# Designing a minibinder against mycothiol acetyltransferase

The target, mycothiol acetyltransferase: MIEIRRAKEQDMEGINNLLMQVCLVHHKGRPDLFKYGAKKYTDDQLRAIIHDSQRPIFTAVDENETVLGYAFCIFQQHIDDNILTDIKTLYIDDLCVDENLRGQHIGRRLYEAVLSFAREQHCYNVTLNVWSLNEPAMRFYQSCGLTPQKVGMETIL

The starting binder, 84 residues long: GTLRVRVRNESGDVDEVELEVDEEDDDQDRPKDVKRYVNSDGDDVTVKVYLKRDEDDPDEWYFLVVIRRSGSDDIRFLFIDYER

Predicted starting complex, target first:
């Protein structure tokens, strides 16, 4: 049995362990953009996010409350913009599953929970970005039914 | 059949919720049962159960139990494996 719930302060150690896994993957893919061994959030920053209703974090936990994965989300809306409508978006900033637990459907279950939460919160859509070199993540999200919204382009000088 | 789910409130008290599931109803989008109650903290709680097919392994099914307290964004999702 897997439970997906809002992150609590008790989850911080498990979340930090997974954040380090993600940071290493990013550094390996683009060492010009991502520092080696850097901590994405201080403990004070992470604690603040956990209590921020505009930046919900979901954790997947087992029966022992061990963190198996997470999803960092951000509500977005453009109020009174000159050209954009005021649709409400839930942006998935980071979704991670422990590398030793892949093949147990945790990633799809996390995404499903986020999608259900977004619907309940009256979001128009759920969005995310995928680094172009991360083919497994691209295939995963396509299998979840997501389609490209826009493409970030780069030329290095 | 009957699915029993234990729901812990913020004070640590546990409510046992019984959900009736028609396992022959393959509609994945309709909740099979909905229970509503007031817990010992005075919160209105809604519990819904769905019977879902795993999109990665289409021969596998599971129960999705969604637990929400009224007026709260604290929502919980329980994934319970089910063999058909």
């Amino acid at each position: 049995m897997i439970e997906i719930r809002r992150a609590k302060e008790q989850d911080m150690e498990g979340i930090n362990n997974l954040l380090m896994q993600v940071c290493l993957v990013h550094h390996k893919g683009r060492p010009d953009l991502f520092k080696y061994g850097a901590k994405k959030y201080t403990d004070d920053q992470l604690r603040a996010i956990i209590h921020d209703s505009q930046r919900p974090i979901f954790t997947a936990v087992d029966e022992n409350e061990t963190v198996l994965g997470y999803a960092f989300c951000i509500f977005q809306q453009h109020i009174d913009d000159n050209i954009l409508t005021d649709i409400k978006t839930l942006y998935i900033d980071d979704l991670c599953v422990d590398e030793n637990l892949r093949g147990q459907h945790i990633g799809r279950r996390l995404y499903e929970a986020v999608l259900s939460f977004a619907r309940e919160q009256h979001c128009y859509n759920v969005t995310l970005n995928v680094w172009s070199l991360n083919e497994p993540a691209m295939r995963f999200y396509q299998s979840c039914g997501l389609t490209p919204q826009k493409v970030g382009m780069e030329t290095i000088l | 059949g009957t699915l029993r789910v234990r729901v812990r409130n913020e004070s640590g008290d546990v409510d046992e919720v019984e959900l009736e599931v028609d396992e022959e109803d393959d509609d994945q989008d309709r909740p099979k049962d909905v229970k509503r109650y007031v817990n010992s903290d005075g919160d209105d709680v809604t519990v819904k159960v769905y019977l879902k097919r795993d999109e990665d392994d289409p021969d596998e099914w599971y129960f999705l139990v969604v637990i929400r307290r009224s007026g709260s964004d604290d929502i919980r999702f329980l994934f319970i494996d089910y063999e058909r």

The site combined the target's N-terminal strand with a helix running through Arg108, Ala113 and Glu120. The binder's sixth strand paired with the target's Ile2 and Ile4 through backbone hydrogen bonds, while an acidic binder loop lay against His105 and Arg108.

All structures and outcomes here were computed, and no affinity was measured. Each variant was compared with the baseline, the best design up to that point.

## The paired strand and its neighbors

With Arg76Lys, the modelled interface deteriorated. The binder's Arg76, on the paired strand, had formed a salt bridge with the target's Glu3, whereas lysine only grazed Glu3, Ile4 and Arg5. The charge was unchanged, so arginine's longer reach and broader head probably mattered.

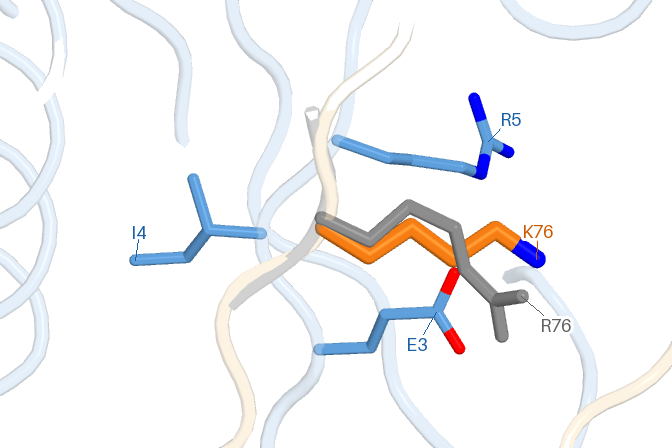
Arg76Lys beside Glu3, Ile4 and Arg5, with the old side chain gray, the new one orange and target residues blue. Throughout, dashed lines are the polar contacts of just the one model drawn; the description keeps to bonds found in a majority of the models.

Tyr62Ala ranked level with the baseline and was not kept. This fifth-strand position lost its hydrogen bond to the target's Glu112, and alanine only brushed Arg109. Meanwhile the binder's Asp54 gained a hydrogen bond to His105, and Asp56 stopped packing against Arg108. The tyrosine appeared dispensable at this stage.

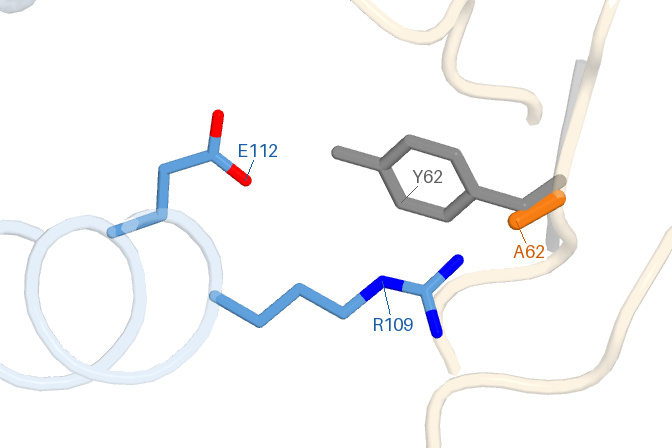
Tyr62Ala with the target's Arg109 and Glu112.

Phe77Ile ranked far lower. From the middle of the paired strand, phenylalanine had rested against the target's Ile4, Ala113 and Ser116. Isoleucine preserved the backbone hydrogen bond but packed only against Ala113, and the binder's Tyr62 lost its bond to Glu112. A short, branched side chain seemingly could not span the space between the target's strand and helix.

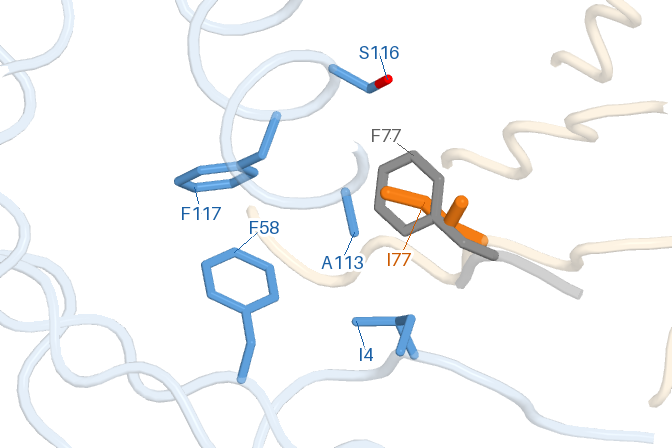
Phe77Ile among the target's Ile4, Ala113, Ser116 and Phe117.

Glu60Gln made no appreciable difference in silico and was set aside. This loop glutamate had scarcely reached the target's His105, and glutamine found no lasting contact, suggesting that the charge contributed little.

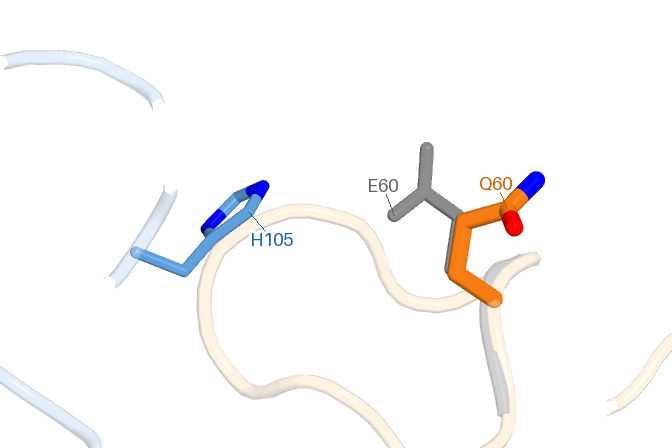
Glu60Gln near the target's His105.

Together, Arg68Phe and Phe77Leu were predicted to destabilize the complex severely. On the fifth strand, Phe68 still leaned on the target's Glu120 but could not reproduce arginine's salt bridge, which the binder's Lys48 now supplied. Leu77 kept its backbone bond and Ala113 contact while losing Ile4 and Ser116. This variant alone could not apportion the damage.

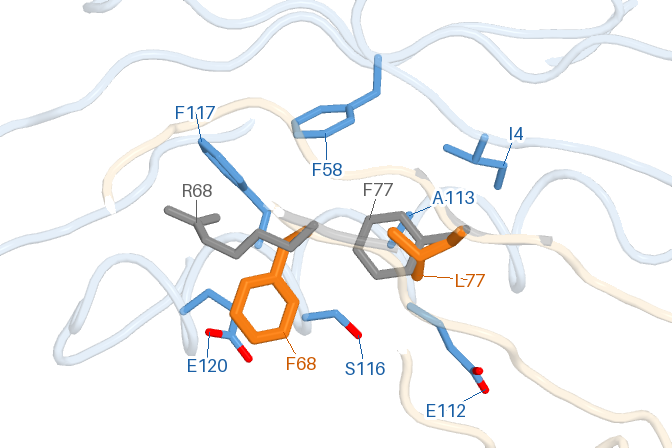
Arg68Phe and Phe77Leu with the target's Ile4, Ala113, Ser116 and Glu120.

The combination of Ile75Val, Phe77Met and Phe79Met underperformed heavily in silico. These paired-strand positions had covered a largely nonpolar patch of the target, with Ile75 against Phe58 and Phe117, and Phe79 against Ile4 and Arg109. No reliable binding arrangement emerged. Shrinking one side chain and swapping two rings for flexible chains may have spoiled the fit, despite preserving hydrophobicity.

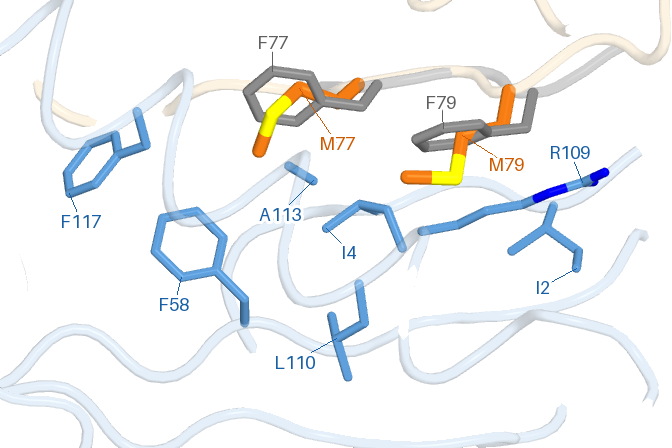
Phe77Met and Phe79Met with the target's Ile2, Ile4, Arg109, Ala113 and Phe117.

For Lys52Asn, the predicted effect was negative. The lysine, on the binder's fourth strand, had only skimmed the target's Glu112, and asparagine made no stable contact. Although the binder's Phe77 gained packing against Phe117, losing a positive charge near the glutamate may have counted for more.

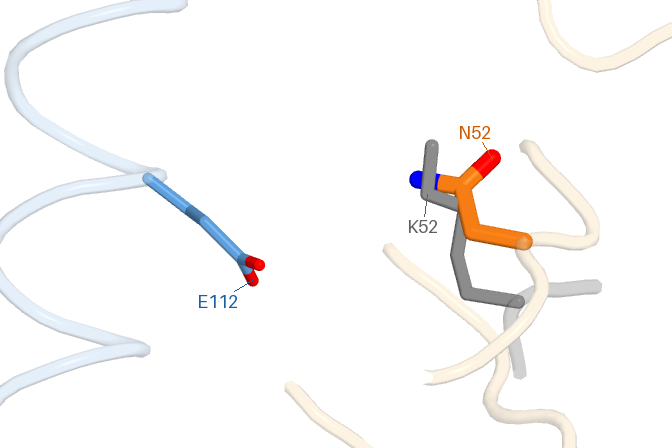
Lys52Asn near the target's Glu112.

Phe79Ile improved the modelled interface and became the baseline. Like phenylalanine, isoleucine bonded to the backbone of the target's Ile2 and packed against Ile4 and Arg109. The binder's Tyr62 gained packing against Arg109, while Glu55 and Asp81 lost their salt bridges. These contacts do not clearly explain the gain, though isoleucine's preference for β-strands may have helped.

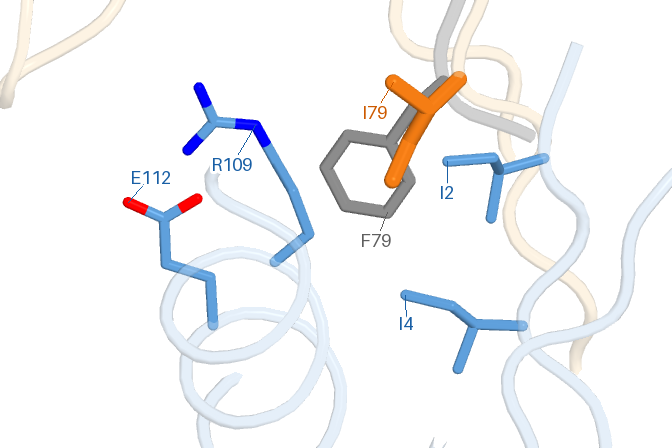
Phe79Ile with the target's Ile2, Ile4, Arg109 and Glu112.

## The acidic loop and the strand's center

Asp56Glu with Phe77Lys had a strongly negative predicted effect. The binder's Asp56 had hydrogen-bonded to the target's His105 and formed a salt bridge with Arg108, but this variant yielded no trustworthy pose. Placing a charged lysine against nonpolar Ile4 and Ala113 was a plausible cause, although the longer loop residue could have contributed.

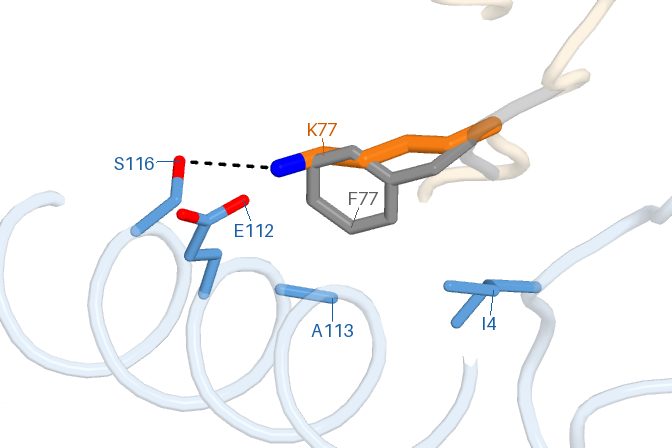
Phe77Lys with the target's Ile4, Glu112, Ala113 and Ser116.

Phe77Leu by itself ranked far below the baseline. As before, leucine retained the backbone bond and touched the target's Ala113, but lost its packing against Ile4 and Ser116. A new contact between the binder's Ile75 and Glu120 did not compensate. Leucine thus echoed isoleucine, suggesting that this position needed a ring's size and flat shape.

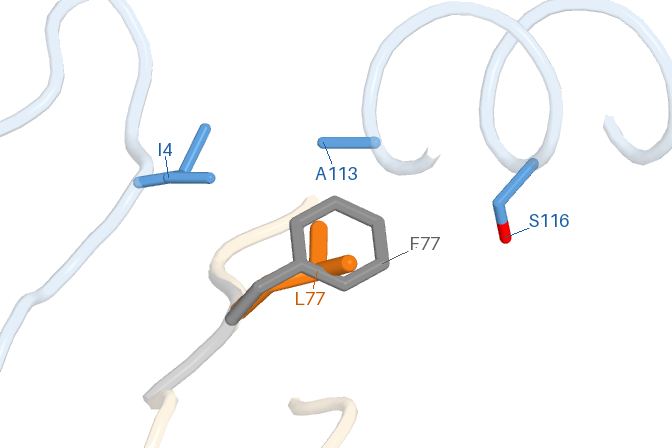
Phe77Leu with the target's Ile4, Ala113 and Ser116.

With Glu24Asp, Asp56Glu and Leu78Arg, the modelled interface deteriorated sharply, leaving no dependable pose. The binder's Glu24 had made no regular target contact, while Leu78 had packed against the target's Met1 and Glu3. Arginine may have disturbed that packing, or the longer Glu56 may have fitted poorly beside His105 and Arg108. Neither mutation was tested alone.

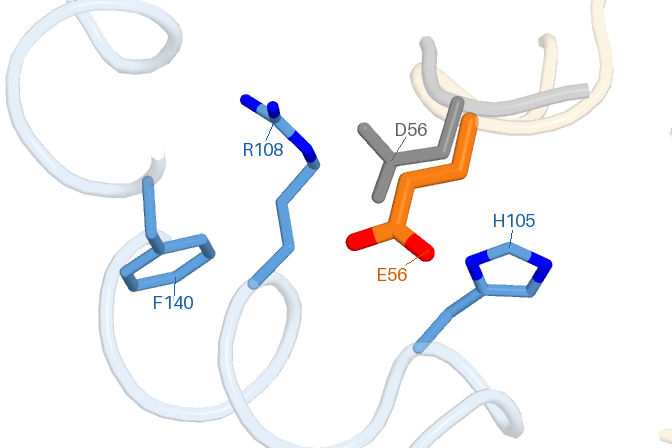
Asp56Glu, overlaid on the earlier design's pose, with the target's His105, Arg108 and Phe140.

## Facing the target's helix

A variant carrying Thr2Ile, Leu64Phe and Arg68Lys outperformed the baseline in silico and replaced it. The binder's position 2 stayed clear of the target. On the fifth strand, Phe64 reached Ala113 and Ser116, where leucine had made no steady contact, while Lys68 gave up arginine's salt bridge to Glu120. The binder's Glu55 also regained its bridge to Arg108, and Phe77 picked up Phe117. A larger ring covering small helix residues was an appealing explanation, but no mutation was isolated.

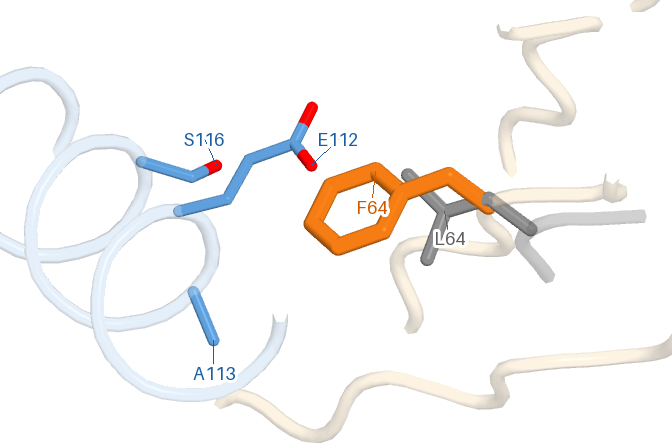
Leu64Phe with the target's Glu112, Ala113 and Ser116.

Phe77Tyr left the ranking essentially unchanged, so phenylalanine stayed. Tyrosine preserved the packing against the target's Ile4, Ala113, Ser116 and Phe117 and added a hydrogen bond to Phe117's backbone. The binder's Ile75, however, lost contact with Phe58. The result supported the inference that the ring was what mattered here.

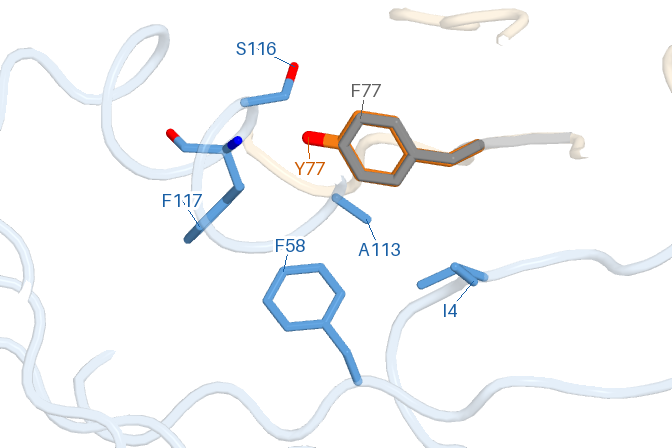
Phe77Tyr among the target's Ile4, Phe58, Ala113, Ser116 and Phe117.

Phe63Leu with Ser70Glu ranked higher, and both mutations were carried forward. Neither position, one on the fifth strand and one in a loop, contacted the target consistently before or after. The neighboring binder residue Tyr62 gained packing against Glu112, so the effect may have been indirect, but its cause remained unclear.

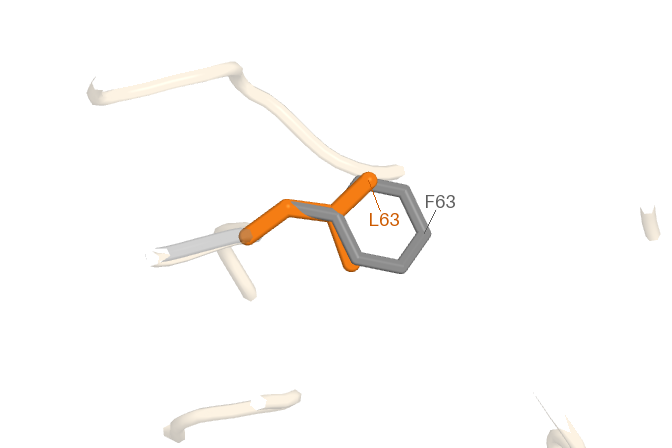
Phe63Leu, with no target residue close enough to be drawn.

Lys52Glu with Glu55Asp was predicted to destabilize the complex. In this baseline, the binder's Lys52 formed a salt bridge with the target's Glu112, and glutamate put like charges together instead. Asp55 maintained the loop's bridge to Arg108, while the binder's Tyr62 and Phe64 lost some helix packing. Repulsion at position 52 was the likelier cause.

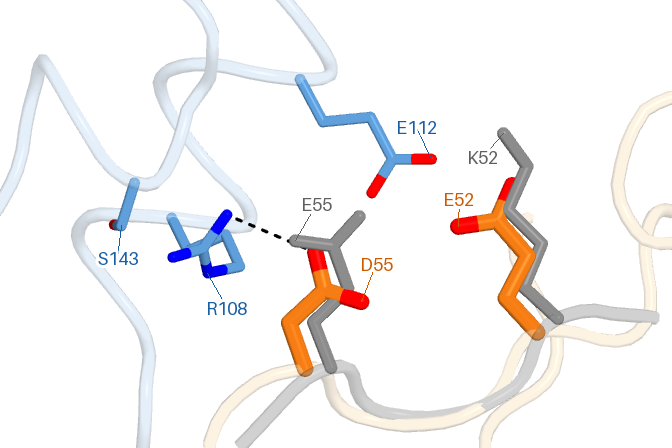
Lys52Glu and Glu55Asp with the target's Arg108, Glu112 and Ser143.

Lys52Pro underperformed in silico. Proline offered the target's Glu112 no charge or lasting contact, and the binder's Tyr62 and Phe64 also stopped packing against that residue. Proline can distort a strand, but every replacement tried here removed the positive charge, making that the simplest shared explanation.

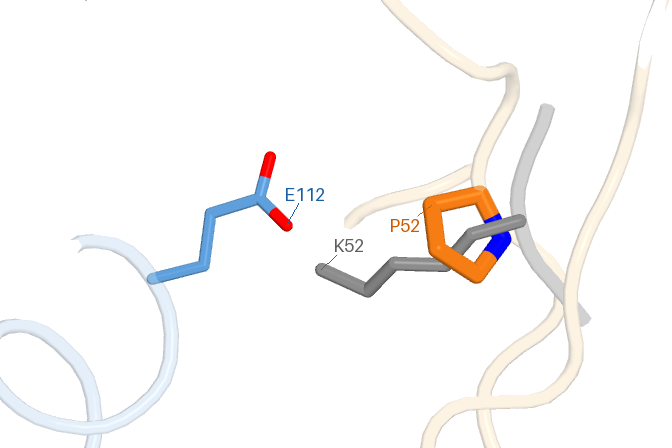
Lys52Pro near the target's Glu112.

## What this surface asks of a binder

The best design combined Thr2Ile, Phe63Leu, Leu64Phe, Arg68Lys, Ser70Glu and Phe79Ile. It ranked far above the start, with a confidently predicted interface.

Its sequence: GILRVRVRNESGDVDEVELEVDEEDDDQDRPKDVKRYVNSDGDDVTVKVYLKRDEDDPDEWYLFVVIKREGSDDIRFLIIDYER

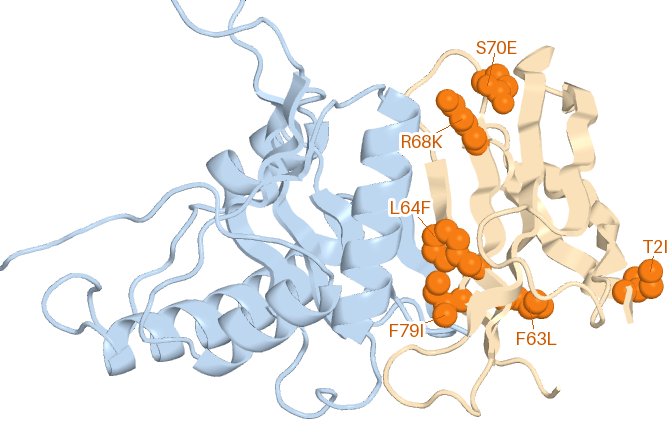
The final complex, with the target pale blue, the binder pale orange and side chains that differ from the start as orange spheres.

The predictions favor a binder strand paired with the target's Ile2 and Ile4, carrying phenylalanine or tyrosine at position 77 and isoleucine over phenylalanine at 79. Hydrophobic residues at binder positions 75 and 64 extended the coverage to the target's Phe58, Phe117, Ala113 and Ser116, though neither position was tested alone.

Around that core, the models favor lysine at binder position 52, opposite Glu112, and arginine over lysine at 76. The best design also kept acidic residues at 54–56 facing His105, Arg108 and Arg109, and its Lys68 ultimately formed a salt bridge with Glu120.

Above all, the predictions argue against a non-aromatic side chain at 77, and also against losing the positive charge at 52. Keeping the backbone pairing was not enough when the side chains no longer spanned the space between strand and helix.